Engineer: The binder covers a largely hydrophobic patch of helices and loops on an ester cyclase from Archangiaceae, with an arginine and a glutamate alongside.

The target is: MNAQQARELYERYLTRLYVQRDVESMTDFFAPDVVAQPLPAGLPEGVPGLKLMARVWLESFSDIRFTIHSFLYDQGLVAVRLAVTGVHTGSFMGIAPTGRRVEITDHPHFRLHNGKVVEIWDQLDMMSLLQQLGAIPPAVQAA

The starting minibinder, 72 residues long, is: MTPEERAEYELQLESLRIMAMQMASIRREDGYPEGAAEDGVSFARSFMQMYGMDRGHTDEEIADALRDVEAA

Predicted starting complex, target first:
């Protein structure tokens, strides 16, 4: 697999899971025993846990879209910088839907083996998300 | 505890309860009702800890949240 093939695989994953909202498509992209870091407690290991996490995002946000700004691939390791946009239409962390459109930066890193993700490190910019939802004060512009 | 700190504490406790209910509901919808409430509470606590929003809620408050999630 080369860098272009890895990028196309990732773009297809984003489209099928988040744009088409097809949670079952995750079995095409993740190894069954994929290791996700971090993974909240109370979720099963592997793909089943990632499916439950994906459902939380899909229930909380609609009209999810992506822009890839950087995509690095070396010997099966992928590092991505992307913007994710969506509309807050369902409960998220106890925050009632605000109807606000949000845009956050995410920096997933993942390892590919035999065309499937075997390990993923991903933690989105939660501070920015909560600020945009009005759940915490916005950052103060330069004083 | 200041009034502002108390308000934040109560908001985070309510967030924990609602998030736990969401995860428990997802688990029940998927056909895994056994332990769904406990897993939901564990998820909500862990998720909030990852982002520094865990205020060290008491065992009684967690038990109350669990009962609410079980009743939902």

Analyst: Every structure and outcome we discuss is computed, and none rests on a binding measurement. Each mutant is compared with the parent sequence, meaning the best design so far.

Engineer: In the binder's first helix, Ser15 hydrogen-bonds to the backbone of target Met93. What does Ser15 to Arg do?

Analyst: It gives a predicted gain and joins the parent sequence. The hydrogen bond goes, but arginine lies against target Gly94 and Ile95, so its longer chain probably covers that loop better. Binder Gln22 also gains a hydrogen bond to target Glu59.

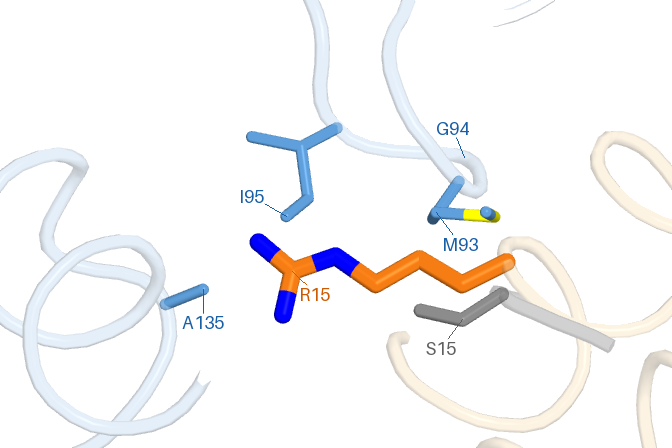
Ser15 to Arg, with the old side chain gray, the new one orange, and target Met93, Gly94, Ile95 and Ala135 blue. The close-ups each come from a single predicted structure, whose polar contacts are dashed; the discussion ignores those that don't recur across predictions.

Engineer: Binder Asp39, in the second helix, rests on target Gly42. How does Asp39 to Asn fare?

Analyst: This mutant is far inferior by the score and has no reliable placement on the target. The glycine contact doesn't explain that.

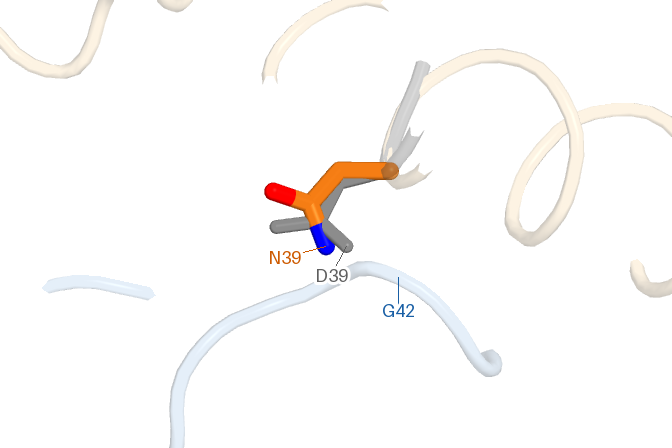
Asp39 to Asn beside target Gly42.

Engineer: And Arg15 to Asp, where the binder meets target Gly94 and Ile95?

Analyst: A large predicted loss, with the binding position uncertain. A short carboxylate probably covers little of the loop and may be repelled by its backbone carbonyls.

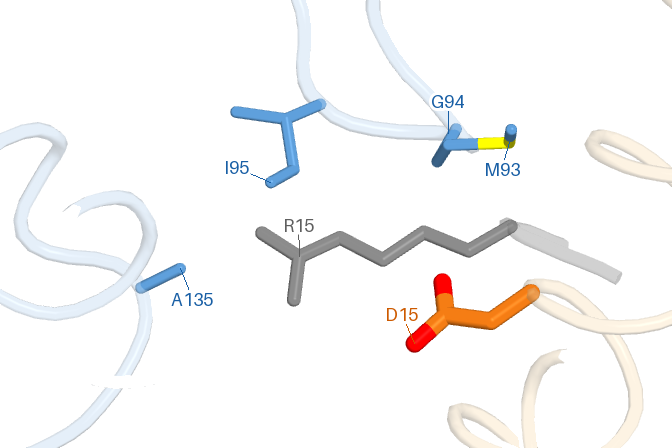
Arg15 to Asp near target Met93, Gly94 and Ile95.

Engineer: What about Asp39 to Glu, over target Gly42?

Analyst: It is expected to be a weaker binder. Glutamate keeps both the charge and the Gly42 contact, so the cause is unclear.

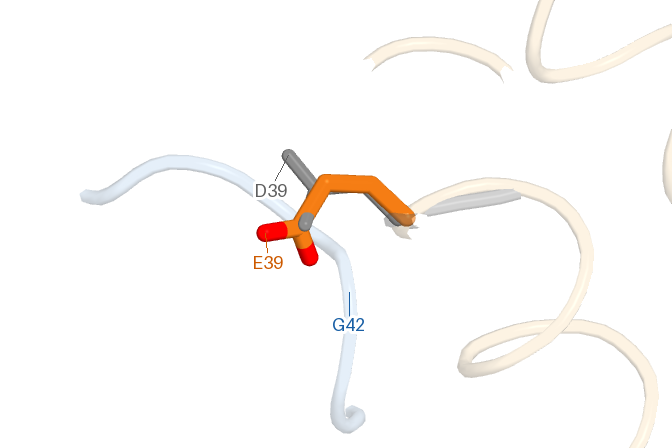
Asp39 to Glu beside target Gly42.

Engineer: Tyr32, in a binder loop, leans on target Pro48. What comes of Tyr32 to Phe?

Analyst: The predicted loss is large, and no dependable complex emerges. Only the hydroxyl is removed, which suggests it helps organize the loop, though the proline contact doesn't show how.

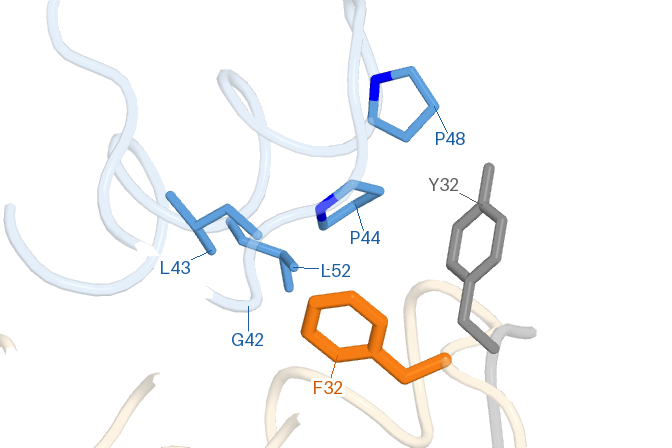
Tyr32 to Phe near target Pro44, Pro48 and Leu52.

Engineer: Ser46, on the binder's second helix, only grazes target Ala41 in this parent. Does Ser46 to Asp matter?

Analyst: The score is essentially unchanged, so serine stays. Aspartate sits more fully against Ala41, perhaps offset by the cost of shielding a charge from water.

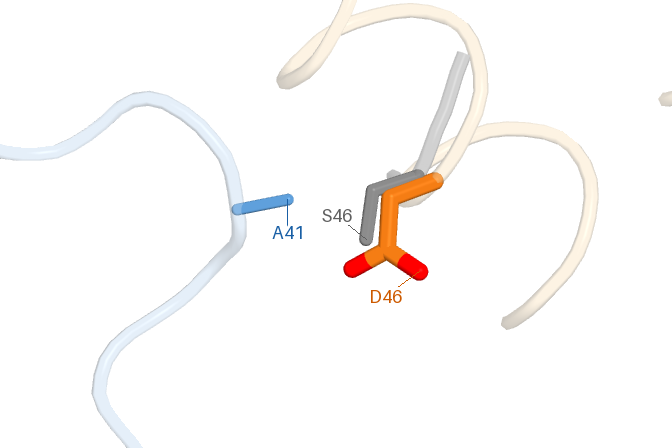
Ser46 to Asp beside target Ala41.

Engineer: A turn earlier, binder Ser42 brushes target Ala41 and Gly42. What of Ser42 to Arg?

Analyst: That mutant is superior by the score and becomes the parent sequence. Arginine settles against Gly42, plausibly because it spans a gap that serine hardly can.

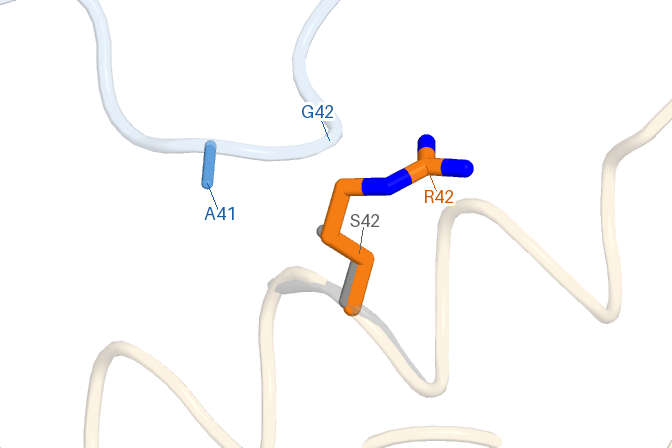
Ser42 to Arg with target Ala41 and Gly42.

Engineer: The binder's loop residue Met53 touches target Ile136. What happens with Met53 to Ala?

Analyst: Much weaker binding is expected, and the binder's placement becomes doubtful. A methyl group is probably too small to maintain this hydrophobic contact.

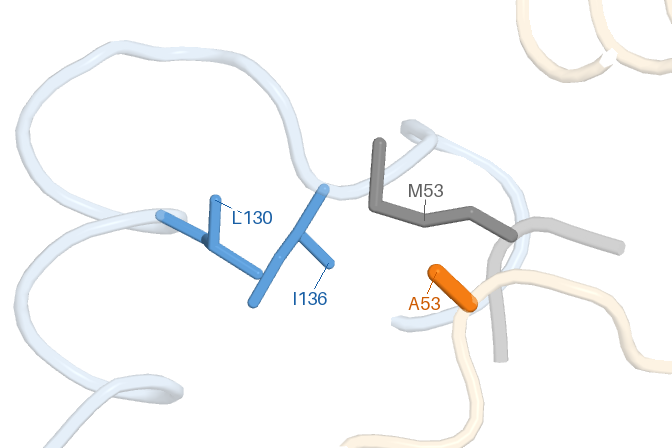
Binder Met53 to Ala near target Leu130 and Ile136.

Engineer: Asp30, in the binder's first helix, forms a salt bridge with target Arg55. How about Asp30 to Phe?

Analyst: A large predicted loss, without a trustworthy bound arrangement. The likely reason is that a neutral ring cannot replace the carboxylate as the arginine's partner.

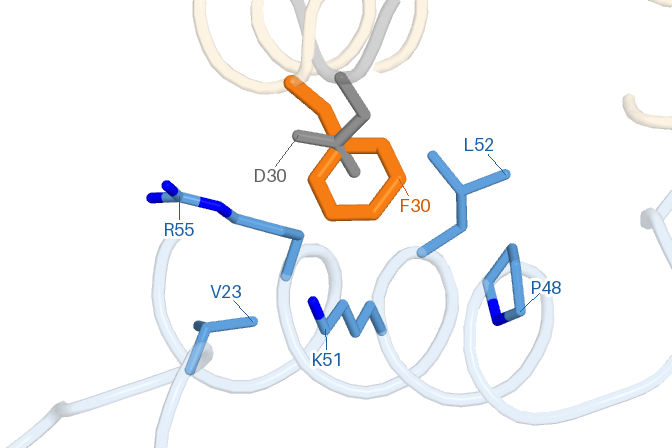
Asp30 to Phe near target Lys51, Leu52 and Arg55.

Engineer: On that helix, binder Arg27 hydrogen-bonds to the backbone of target Gly42 and touches Pro44. What does Arg27 to Tyr give?

Analyst: By the score it is far inferior. Tyrosine keeps the hydrogen bond but trades target Pro44 for Leu43 and Leu52, while binder Met23 shifts from target Leu52 to Val56. The rigid ring may be displacing its neighbor.

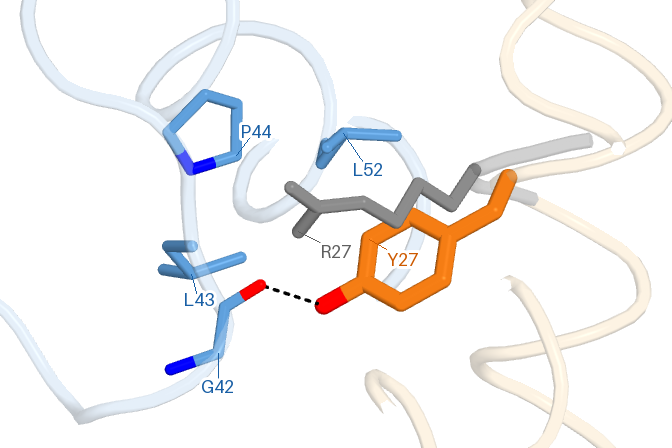
Arg27 to Tyr with target Gly42, Leu43, Pro44 and Leu52.

Engineer: Binder Met48, in the second helix, has no lasting contact with the target. And Met48 to Phe?

Analyst: This is expected to be a stronger binder, and the swap is carried forward. The ring reaches target Met93, probably benefiting from the way aromatic faces associate with methionine.

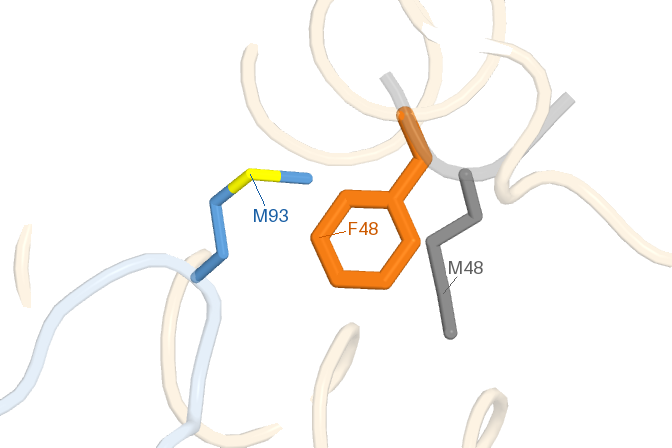
Met48 to Phe beside target Met93.

Engineer: Binder Met53 now touches target Met93, Leu130 and Ile136. How does Met53 to Val compare?

Analyst: It comes out about level, and methionine remains. Valine only skims Met93 and Leu130. Given the alanine result, some hydrophobic bulk seems necessary, but not methionine's full reach.

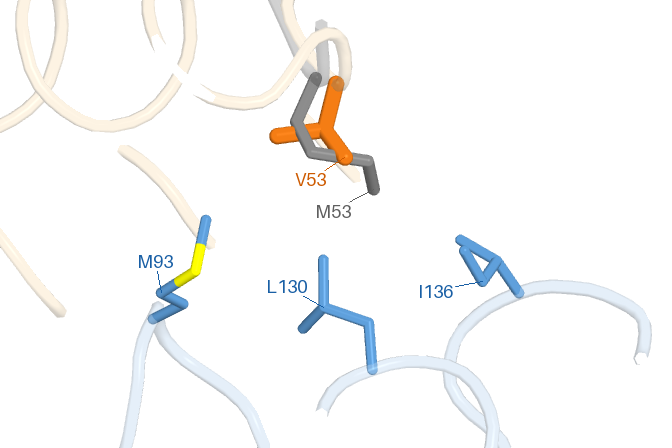
Binder Met53 to Val with target Met93, Leu130 and Ile136.

Engineer: Tyr51, late in the binder's second helix, lies on target Met126. What about Tyr51 to Met?

Analyst: The result is a large predicted loss. Methionine touches both Met126 and Leu130, yet binder Met23, Tyr32 and Phe43 lose contact with target Leu43, Leu52 and Val56, respectively. The ring may help seat the whole binder.

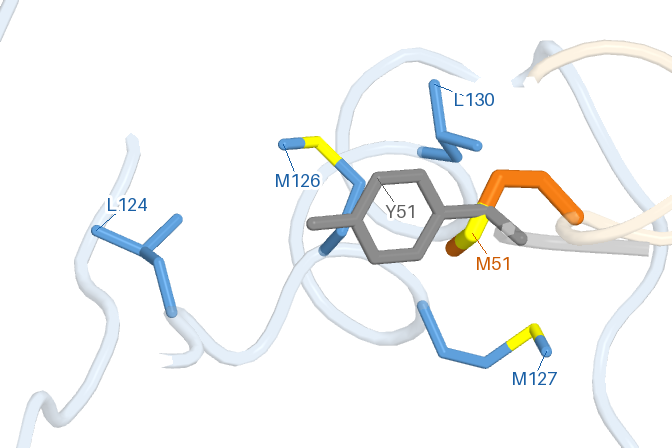
Tyr51 to Met near target Met126 and Leu130.

Engineer: Binder Phe43, on the same helix, sits among the target's Pro40, Leu43, Met53 and Val56. What follows from Phe43 to Asp?

Analyst: A far weaker binder is expected, with no convincing fit to the target. The swap presumably empties a hydrophobic pocket and puts an unpaired charge there.

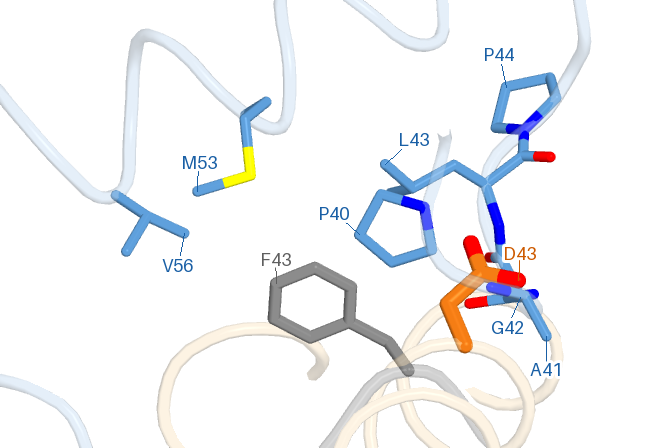
Phe43 to Asp, overlaid on the parent's pose, among target Pro40, Leu43, Met53 and Val56.

Engineer: Suppose Asp39 to Asn comes together with Asp64 to Gln. Binder Asp39 touches target Gly42, while Asp64, in the third helix, makes no consistent target contact.

Analyst: Together they yield a predicted gain, and both enter the parent sequence. Asn39 still touches Gly42 and Gln64 finds no regular partner, so contacts don't explain it. Asn39 alone fared badly, but in a parent lacking Arg42 and Phe48, so neither swap can take the credit.

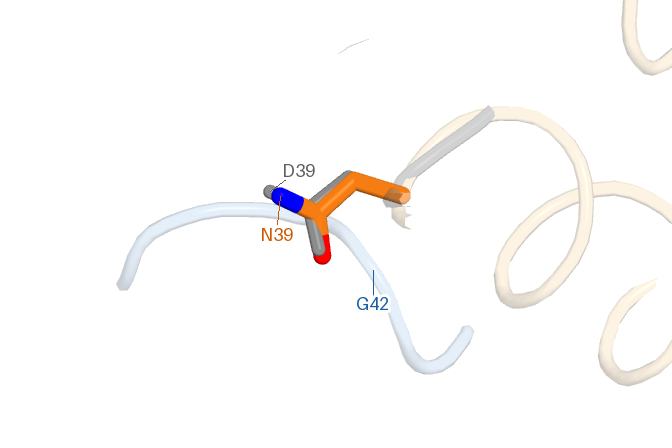
Asp39 to Asn next to target Gly42.

Engineer: What about Arg15 to Gln with Ser46 to Tyr? Binder Arg15 covers target Gly94 and Ile95, and Ser46 now meets target Pro40 and Ala41, hydrogen-bonding to the latter's backbone.

Analyst: The pair is far inferior by the score. Gln15 retains only Gly94, Tyr46 keeps its neighbors but loses the hydrogen bond, and binder Met50 leaves target Pro38 and Pro40. Reduced coverage, crowding by the ring, or both could be responsible.

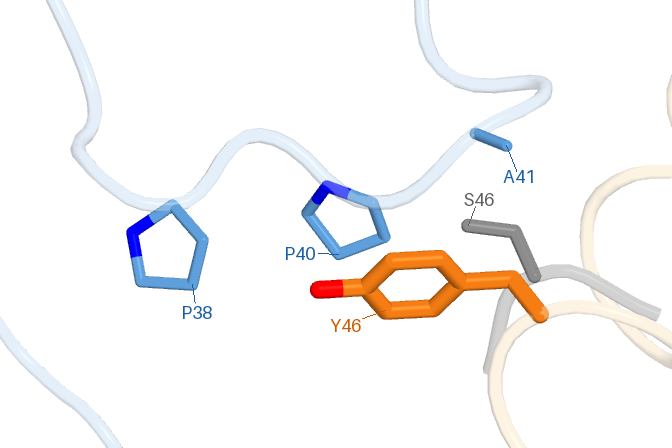
Ser46 to Tyr with target Pro38, Pro40 and Ala41.

Engineer: Binder Ser25, in the first helix, has no persistent target partner. What does Ser25 to Arg change?

Analyst: Little in the score, so serine is kept. Arginine forms a salt bridge with target Glu59 but also approaches target Arg55, and attraction and repulsion may cancel.

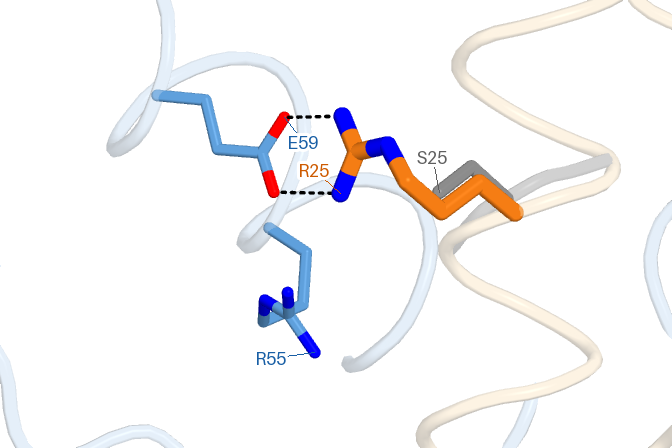
Ser25 to Arg with target Arg55 and Glu59.

Engineer: And Asp30 to Glu, at the binder's salt bridge to target Arg55?

Analyst: Predicted binding is about the same, and aspartate stays. Glutamate preserves the bridge and adds contact with target Leu52, but nears the like charge of target Glu24. Set beside the phenylalanine mutant, this suggests charge matters more than length.

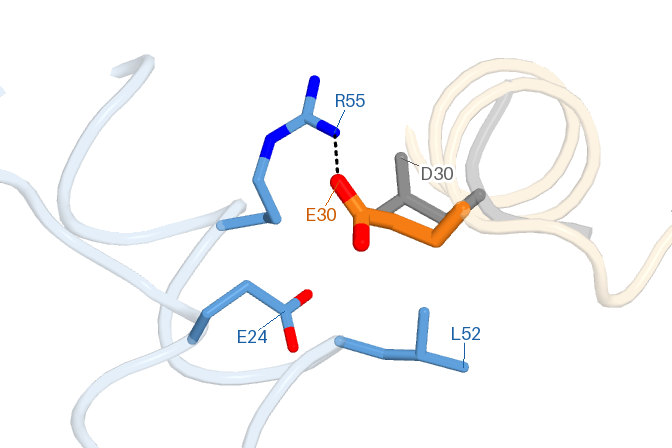
Asp30 to Glu with target Glu24, Leu52 and Arg55.

Engineer: Ala65, in the binder's third helix, has no stable contact with the target. How does Ala65 to Val do?

Analyst: It is superior by the score and is retained. Valine doesn't engage the target either, so the interface offers no explanation. Better packing within the binder is one possibility.

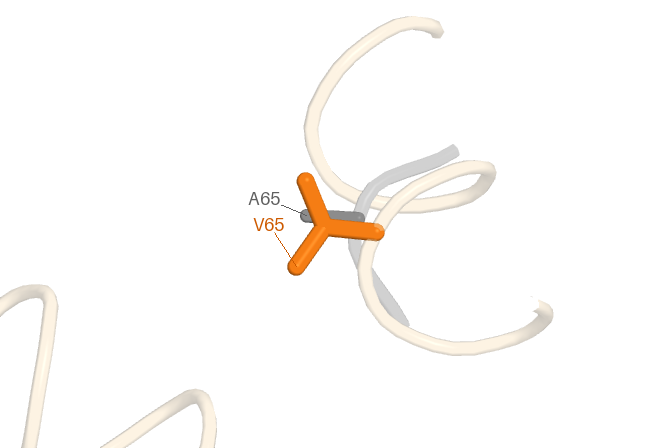
Ala65 to Val, with no target residue close enough to draw.

Engineer: Which design is best overall?

Analyst: The one carrying Arg15, Asn39, Arg42, Phe48, Gln64 and Val65. It shows a large predicted gain over the start, and its interface is modelled with confidence.

Its sequence is: MTPEERAEYELQLERLRIMAMQMASIRREDGYPEGAAENGVRFARSFFQMYGMDRGHTDEEIAQVLRDVEAA

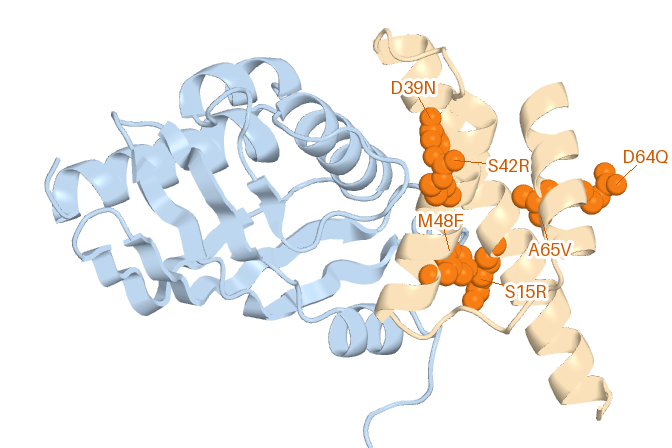
The whole final complex, with the target pale blue, the binder pale orange, and side chains that differ from the start as orange spheres.

Engineer: So what does this target want from a binder?

Analyst: The predictions favor an aromatic face on the binder's second helix: Phe43 in the pocket around target Leu43 and Val56, Phe47 and Phe48 on target Met93, and Tyr51 on target Met126. Beside it, binder position 53 needs some hydrophobic bulk, from methionine or valine.

Around that core, they favor arginine at binder position 15 along target Gly94 and Ile95, arginines at 27 and 42 by target Gly42, an acid at 30 facing target Arg55, and tyrosine at 32 over target Pro48. Asn39 is supported only in the later design alongside Gln64, and Val65 helps without a steady target contact.

They argue against aspartate at binder positions 15 or 43, tyrosine at 27, phenylalanine at 30 or 32, glutamate at 39, methionine at 51, alanine at 53, and Gln15 combined with Tyr46. Touching more target residues is no guarantee of a predicted gain, especially when neighboring side chains lose their own contacts.